Mutating a minibinder against a Streptomyces DUF5753 protein

The target was a DUF5753 domain-containing protein from Streptomyces: MPEGVPARGNPGRHRLRRTFLHNYENRVIPGILQTTGYAGHVFSCHCPPLDDEEIEGRVQTRLARHALLRRRPAPIVSFVLEQSVLTRPIGGEHVLKEQFHHLLDVARLRHVDIQVMPPTRRTHAALNGPIFLLETPEHEQLAYVEGQDGGSFVSDQARRNHLFTRYSLLRAQAHTPEDSLKLIREIAEAL

The starting binder was a three-helix design of 64 residues: GKTIAEELKEITKGLPPSERVITAVLFYNMLQDHMEAPGVSEKDLKDVEAAIAEAEEDEEELKR

This is the structural model for those sequences.
Amino acid sequence: MPEGVPARGNPGRHRLRRTFLHNYENRVIPGILQTTGYAGHVFSCHCPPLDDEEIEGRVQTRLARHALLRRRPAPIVSFVLEQSVLTRPIGGEHVLKEQFHHLLDVARLRHVDIQVMPPTRRTHAALNGPIFLLETPEHEQLAYVEGQDGGSFVSDQARRNHLFTRYSLLRAQAHTPEDSLKLIREIAEAL
Amino acid sequence: GKTIAEELKEITKGLPPSERVITAVLFYNMLQDHMEAPGVSEKDLKDVEAAIAEAEEDEEELKR
């Protein structure tokens, strides 16, 4: 190692300037990417059932926070979505078409990557549910995973490192961002 | 263990208001997406909402 390279653990010179989000979803489109129509239908499937006023309140709360991706500063975000997420008929054709156009719009942002995992890439059989990973500019990490018995925060650093590595593998196995957007456009046009 | 509000406070420690808003909103959306999972309550969502409002107010004060 050359002299003058900062030692590992000297974050002052190598600090990230933005918060990073890595999110793998296999059920529904992530909430921060949802349109009001899509979100309303997702909330209508809640158990126990929500009444119309409760659904509208949750939709408005979610919508009020979606400007986050267009603010200054904004987080740097990466999403890997199973292709089945896109084909699930939530809300019907009109709602889905609007939702997919929204994904295409948001993906134009330099700090937003959206990738689709093809159904033929199920060789990573250890995946049991959504993965949510945050890293702050101060290098604090939060990891949340969901399985059959519910979700949990992962506090052990070695296990968090493993999840970040697994997310990198998911990105490598998914369609590229460009091919993913092409697929989303094709699905939207066929509706 | 830690409450959800304590988890958020720990991860946002030392962040400027703008990054606290970003992190807290992303965290809130994750909780809302997974509300049916055991261990997430309406109180947890309200506590995180309060943290977002506080960070937004701090951010506004910096813009004077």
């Amino acid at each position: 190692m050359p002299e003058g390279v900062p030692a590992r653990g000297n974050p002052g010179r190598h600090r990230l300037r933005r918060t990073f989000l890595h999110n793998y979803e296999n059920r529904v489109i992530p909430g921060i990417l949802q349109t009001t129509g899509y979100a309303g239908h997702v909330f209508s499937c809640h158990c126990p059932p929500l009444d119309d006023e409760e659904i509208e309140g949750r939709v408005q709360t979610r919508l009020a926070r979606h400007a986050l991706l267009r603010r200054r500063p904004a987080p740097i975000v990466s999403f890997v979505l199973e292709q089945s997420v896109l084909t699930r008929p939530i809300g019907g054709e009109h709602v889905l078409k609007e939702q997919f156009h929204h994904l295409l719009d948001v993906a134009r942002l330099r700090h937003v990557d959206i990738q689709v995992m093809p159904p033929t890439r199920r060789t990573h059989a250890a995946l049991n549910g959504p993965i949510f990973l945050l890293e702050t500019p101060e290098h604090e990490q939060l990891a949340y995973v969901e399985g059959q018995d519910g979700g949990s925060f992962v506090s052990d650093q070695a296990r968090r490192n493993h999840l970040f590595t697994r997310y990198s593998l998911l990105r490598a196995q998914a369609h590229t961002p460009e091919d993913s957007l092409k697929l989303i456009r094709e699905i939207a046009e066929a509706l | 263990g830690k409450t959800i509000a304590e988890e958020l406070k720990e991860i946002t420690k030392g962040l400027p208001p703008s990054e606290r808003v970003i992190t807290a909103v992303l965290f809130y959306n994750m909780l809302q997406d997974h509300m049916e999972a055991p261990g997430v309550s309406e109180k947890d969502l309200k506590d995180v909402e309060a943290a977002i409002a506080e960070a937004e107010e701090d951010e506004e004060e910096l813009k004077r």

The site on the target included a nonpolar patch around L68 and P75, a basic stretch carrying R58, R62 and R65, and an aromatic surface formed by F132, Y144 and F153. The binder met it mainly through helix 2. All structures and binding effects described here were computed rather than measured.

The first mutant combined L15M, in the loop after helix 1, with F27L in helix 2. L15 had rested on target T136, P137 and E138, and F27 on target L142 and F153. Predicted binding seemed level with the start, which remained the working design. M15 kept only T136 and L27 only L142, but binder L31 reached F153, perhaps compensating.

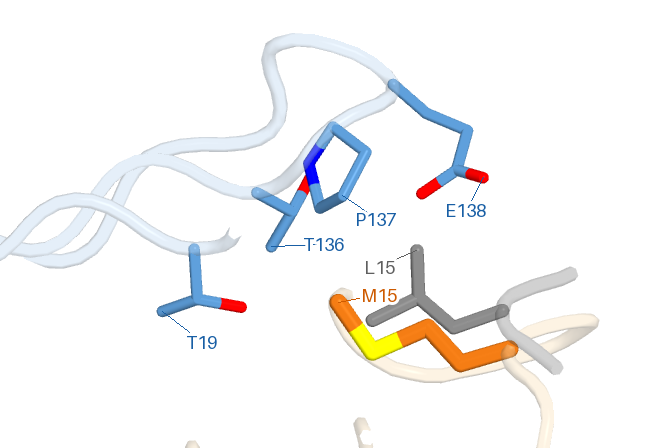
L15M, with the old side chain in gray, the new one in orange, and target T19, T136, P137 and E138 in blue. Here and below, any dashes link polar atoms that lie close in one sampled model; the text goes by what most predictions agree on, which may be fewer bonds.

Q32E changed a helix 2 glutamine that touched target F43 and hydrogen-bonded to R62. The variant was predicted to bind better and became the working design. E32 formed a salt bridge with R62, suggesting that a negative charge suited this arginine-rich stretch better than a neutral amide of similar size.

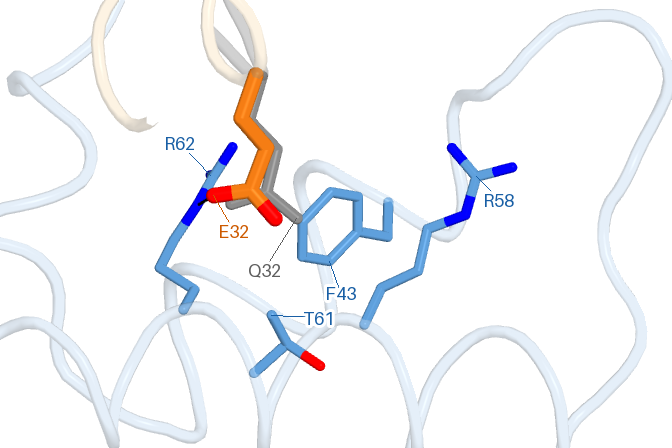
Q32E beside target F43, R58, T61 and R62.

E7Q removed the charge from a helix 1 residue lying against target F153. The modelled complex held about as well as before, and the mutation was left out. Q7 still touched F153, so that contact probably did not depend on charge.

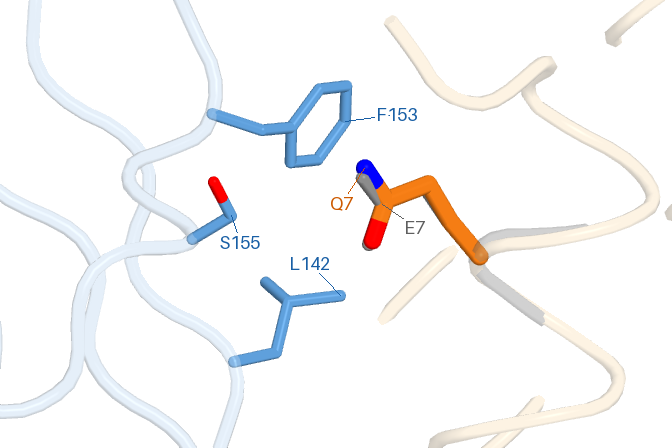
E7Q near target L142, F153 and S155.

I22F enlarged a helix 2 residue that contacted target T19, L68, R71, P73, A74 and P75. Computed binding strength rose above that of the working design, and F22 was kept. The binder shifted, with the ring settling among target L21, I32, L68, L69, P75 and V77, and binder S18 hydrogen-bonding to the backbone of target P73. The more hydrophobic surroundings, the new pose or both may have helped.

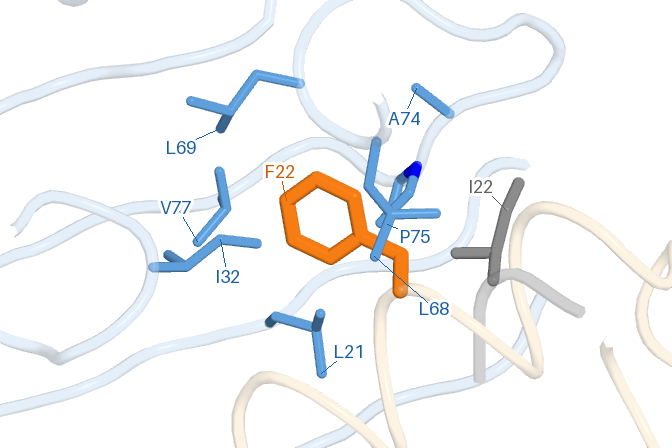
I22F among target L21, I32, L68, L69, P75 and V77.

E56S shortened a helix 3 glutamate that only grazed target R65. This mutant was predicted to bind far worse and was dropped. S56 had no lasting target contact, and the binder moved, losing the bond from its S18 to target P73. So faint an original contact did not explain the size of the loss, though weaker charge attraction or a less stable helix might have contributed.

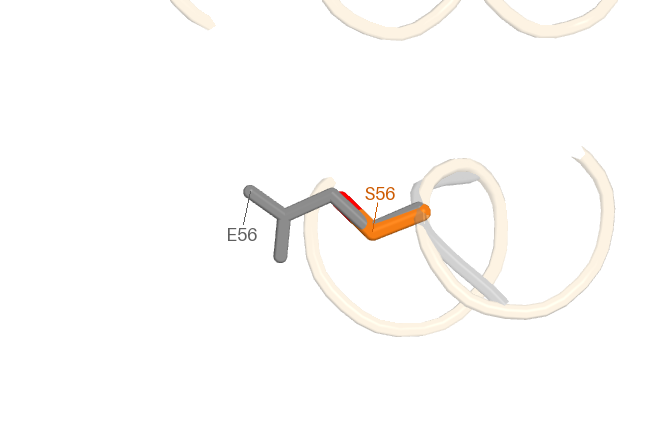
E56S, with the old binder laid onto the new pose and no target residue close enough to draw.

S18N replaced the helix 2 serine bonded to the backbone of target P73. With this mutation the modelled complex weakened, so serine stayed. N18 kept the hydrogen bond, but contacts elsewhere lapsed, including binder T23 with target L21. Accommodating the larger amide may have disturbed the seating of the helix.

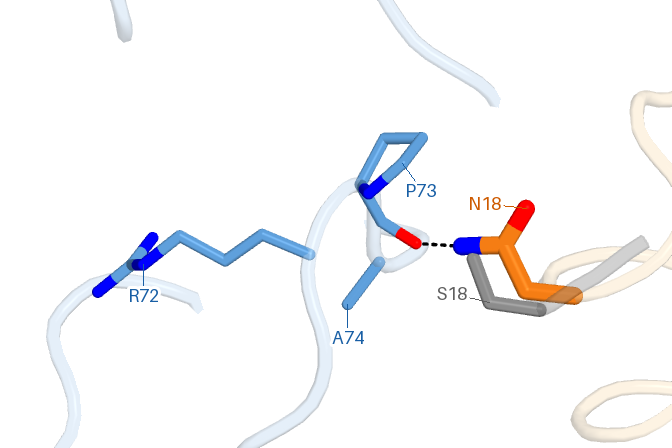
S18N beside target R72, P73 and A74.

I11G and P38F were made together. I11, in helix 1, had touched target L134, E140 and L142, while P38, in helix 2, met target D149 and G150 and shared a backbone hydrogen bond with G151. Predicted binding was stronger than for the working design, and both mutations were carried forward. G11 only brushed the target, whereas F38 kept the backbone bond and lay against target P130, Y144, E146 and G151. The added aromatic packing was a plausible cause, but neither mutation was made alone.

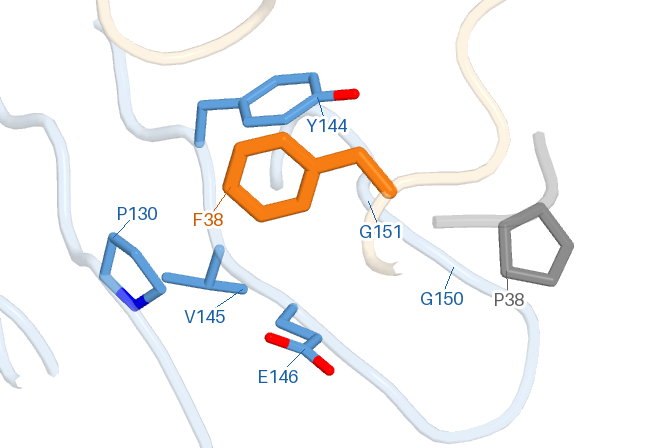
P38F near target P130, Y144, E146 and G151, with the old binder laid onto the new pose.

E7W put a large aromatic group where the helix 1 glutamate touched target F153. The variant was expected to bind about as well and was not adopted. W7 reached target S155 as well as F153, but the extra surface apparently added little.

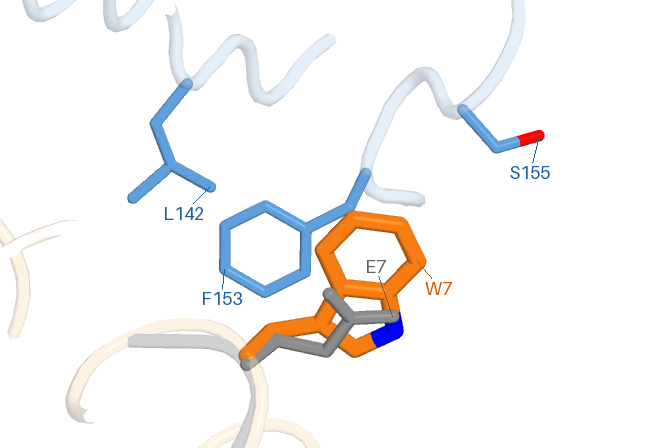
E7W near target L142, F153 and S155.

H34D altered a helix 2 histidine that hydrogen-bonded to target E25 and rested against R27 and P130. Owing to this mutation, the modelled complex weakened greatly, and H34 was retained. D34 made only a glancing contact with R27. The shorter side chain gave up the bond and the packing, and its charge was probably unwelcome near target E25 and E146.

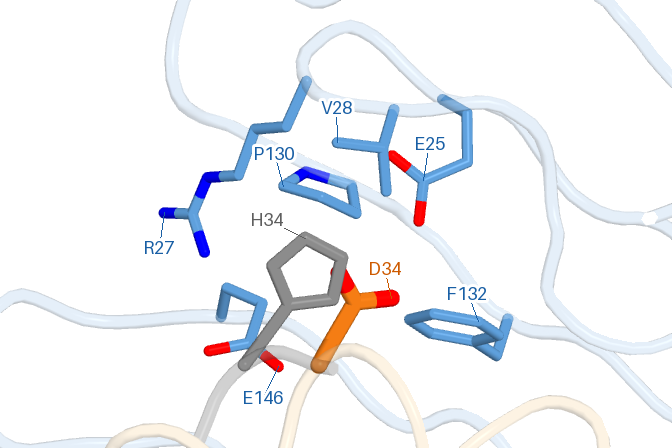
H34D among target E25, R27, P130 and E146.

P16Y exchanged a loop proline that leaned on target P73. Computed binding seemed level with the working design, which was left unchanged. Y16 kept P73 and also reached target P6, a contact that appeared to contribute little.

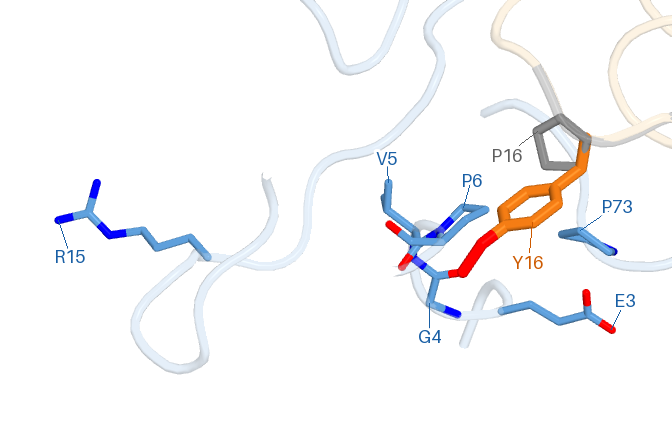
P16Y near target P6, R15 and P73.

H34F placed a nonpolar ring where the histidine had engaged target E25, R27 and P130. The variant was predicted to bind far worse and was discarded. In a shifted pose, F34 contacted target P130, F132, Y144, V145, E146 and G151, but could not hydrogen-bond to E25. Together with H34D, this suggested that the position needed histidine's particular shape and polarity, which broader packing could not replace.

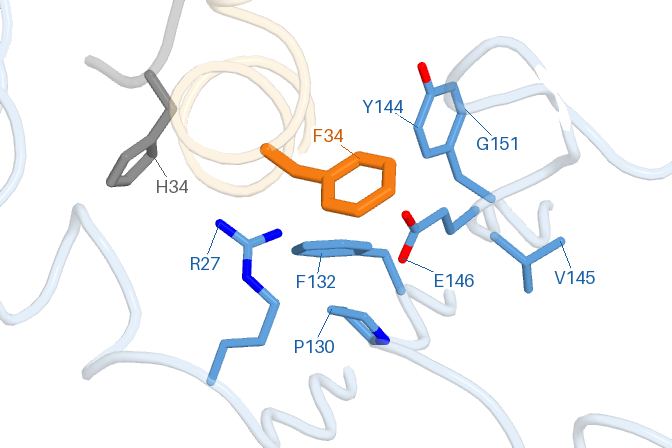
H34F near target P130, F132, Y144 and E146, with the old binder laid onto the new pose.

F38L was paired with I52Y. F38 had covered target P130, Y144, E146 and G151, and I52, in helix 3, touched target R65. With these mutations the predicted complex became much weaker, and neither was kept. The binder could not be placed reliably, so no new contacts could be read. Loss of the ring at 38, added bulk at 52 or both could have been responsible.

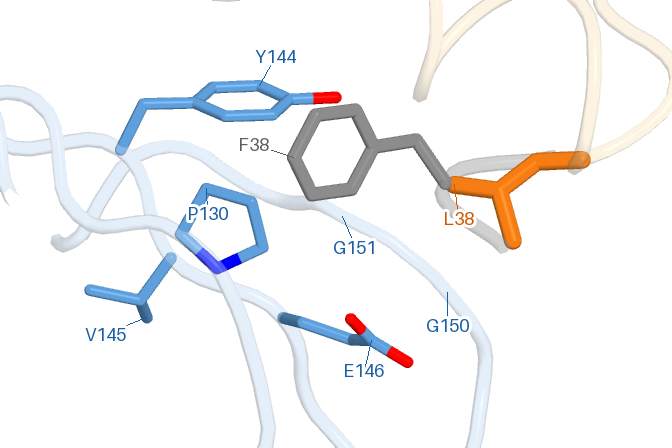
F38L near target P130, Y144, E146 and G151, with the variant laid onto the earlier design's pose.

F38Q, made alone, swapped the same ring on target P130 and Y144 for a polar amide. Predicted binding strength fell far below that of the working design, so F38 stayed. The pose changed, and Q38 touched target G150 and hydrogen-bonded to E146 and the backbone of G151. These bonds apparently could not make up for the lost aromatic packing.

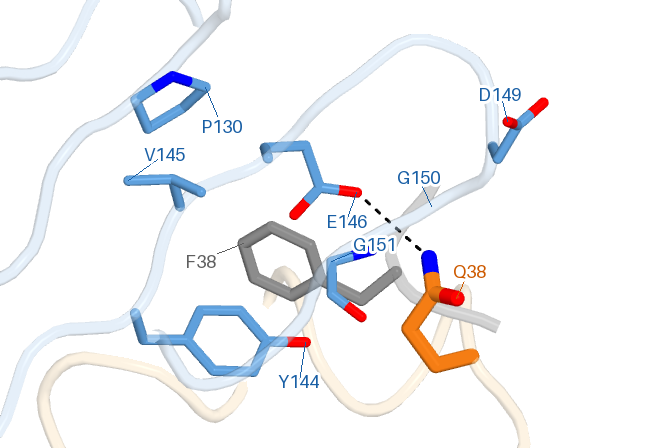
F38Q beside target P130, Y144, E146, G150 and G151.

F22V shrank the residue lodged among target L21, I32, L68, L69, P75 and V77. The variant was predicted to bind about as well, and the working design kept F22. V22 touched only L68 and P75, but binder V25 and L26 picked up target I32, and L26 also reached L21. Neighbors thus seemed able to cover for a smaller side chain, and the earlier gain from I22F could not be put down simply to size.

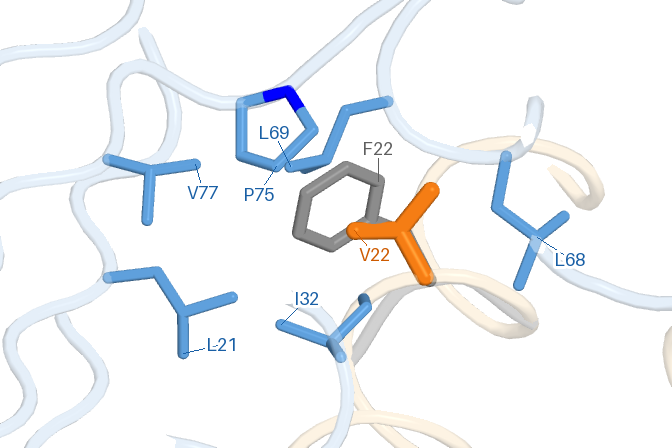
F22V among target L21, I32, L68, L69, P75 and V77.

E42G removed a helix 3 side chain that formed a salt bridge with target R58. The modelled complex remained about as strong, and the mutation was not taken up. G42 had no persistent target contact. The bridge seemed dispensable, perhaps because binder E32 also paired with R58.

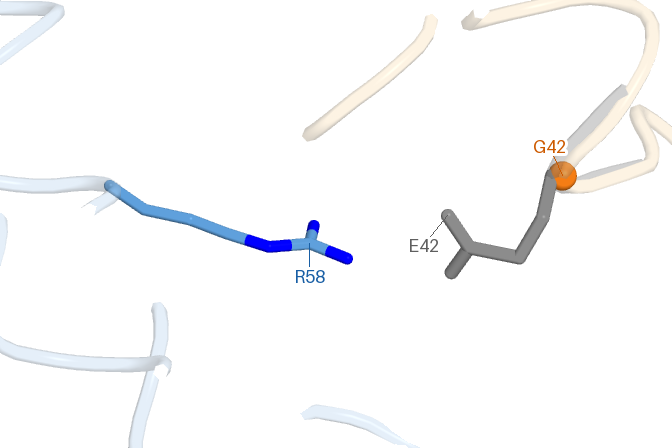
E42G beside target R58.

S18A took away the serine hydroxyl at the position bonded to the backbone of target P73. Computed binding seemed level with the working design, which kept S18. A18 lost the hydrogen bond but still lay against P73. Since asparagine had kept the bond and fared worse, small size probably mattered more here.

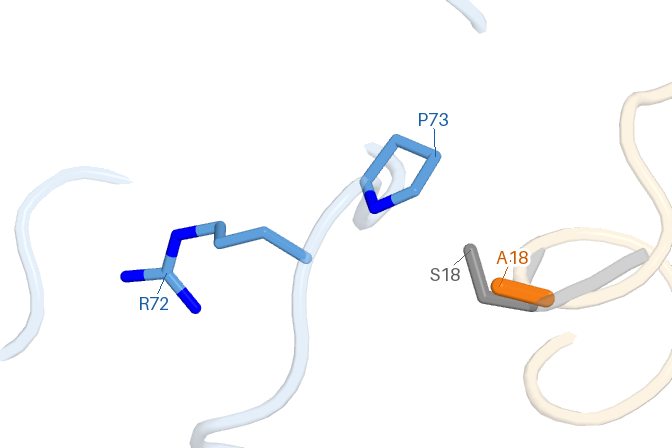
S18A beside target R72 and P73.

The best design overall carried I11G, I22F, Q32E and P38F, had a confidently modelled interface, and was predicted to bind far better than the start: GKTIAEELKEGTKGLPPSERVFTAVLFYNMLEDHMEAFGVSEKDLKDVEAAIAEAEEDEEELKR

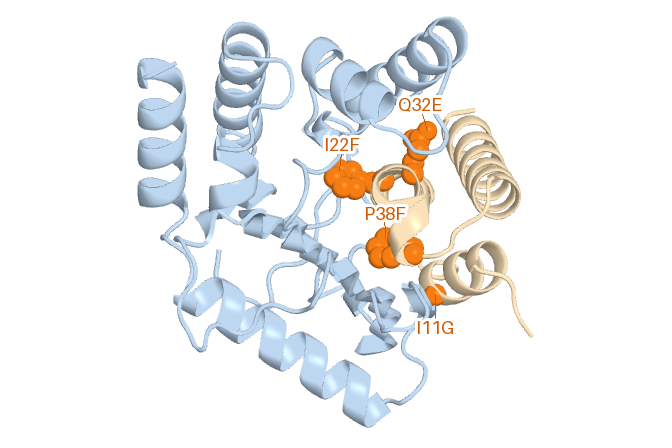
The whole final complex, with the target in pale blue, the binder in pale orange and the side chains that differ from the start as orange spheres.

The predictions favored a binder whose helix 2 carried the interface, with an acid at 32 facing target R58 and R62, histidine at 34 bonded to target E25, and phenylalanine at 38 against target P130 and Y144. They also favored a hydrophobic residue at 22 by target L68 and P75, where phenylalanine beat isoleucine but valine served about as well in the later design, and a small residue such as serine or alanine at 18. Binder positions 7, 16 and 42 tolerated the mutations tried without gaining from them. The changes to avoid were aspartate or phenylalanine at 34, glutamine at 38, the F38L and I52Y pair, asparagine at 18, and serine at 56, even though the original glutamate there scarcely reached the target.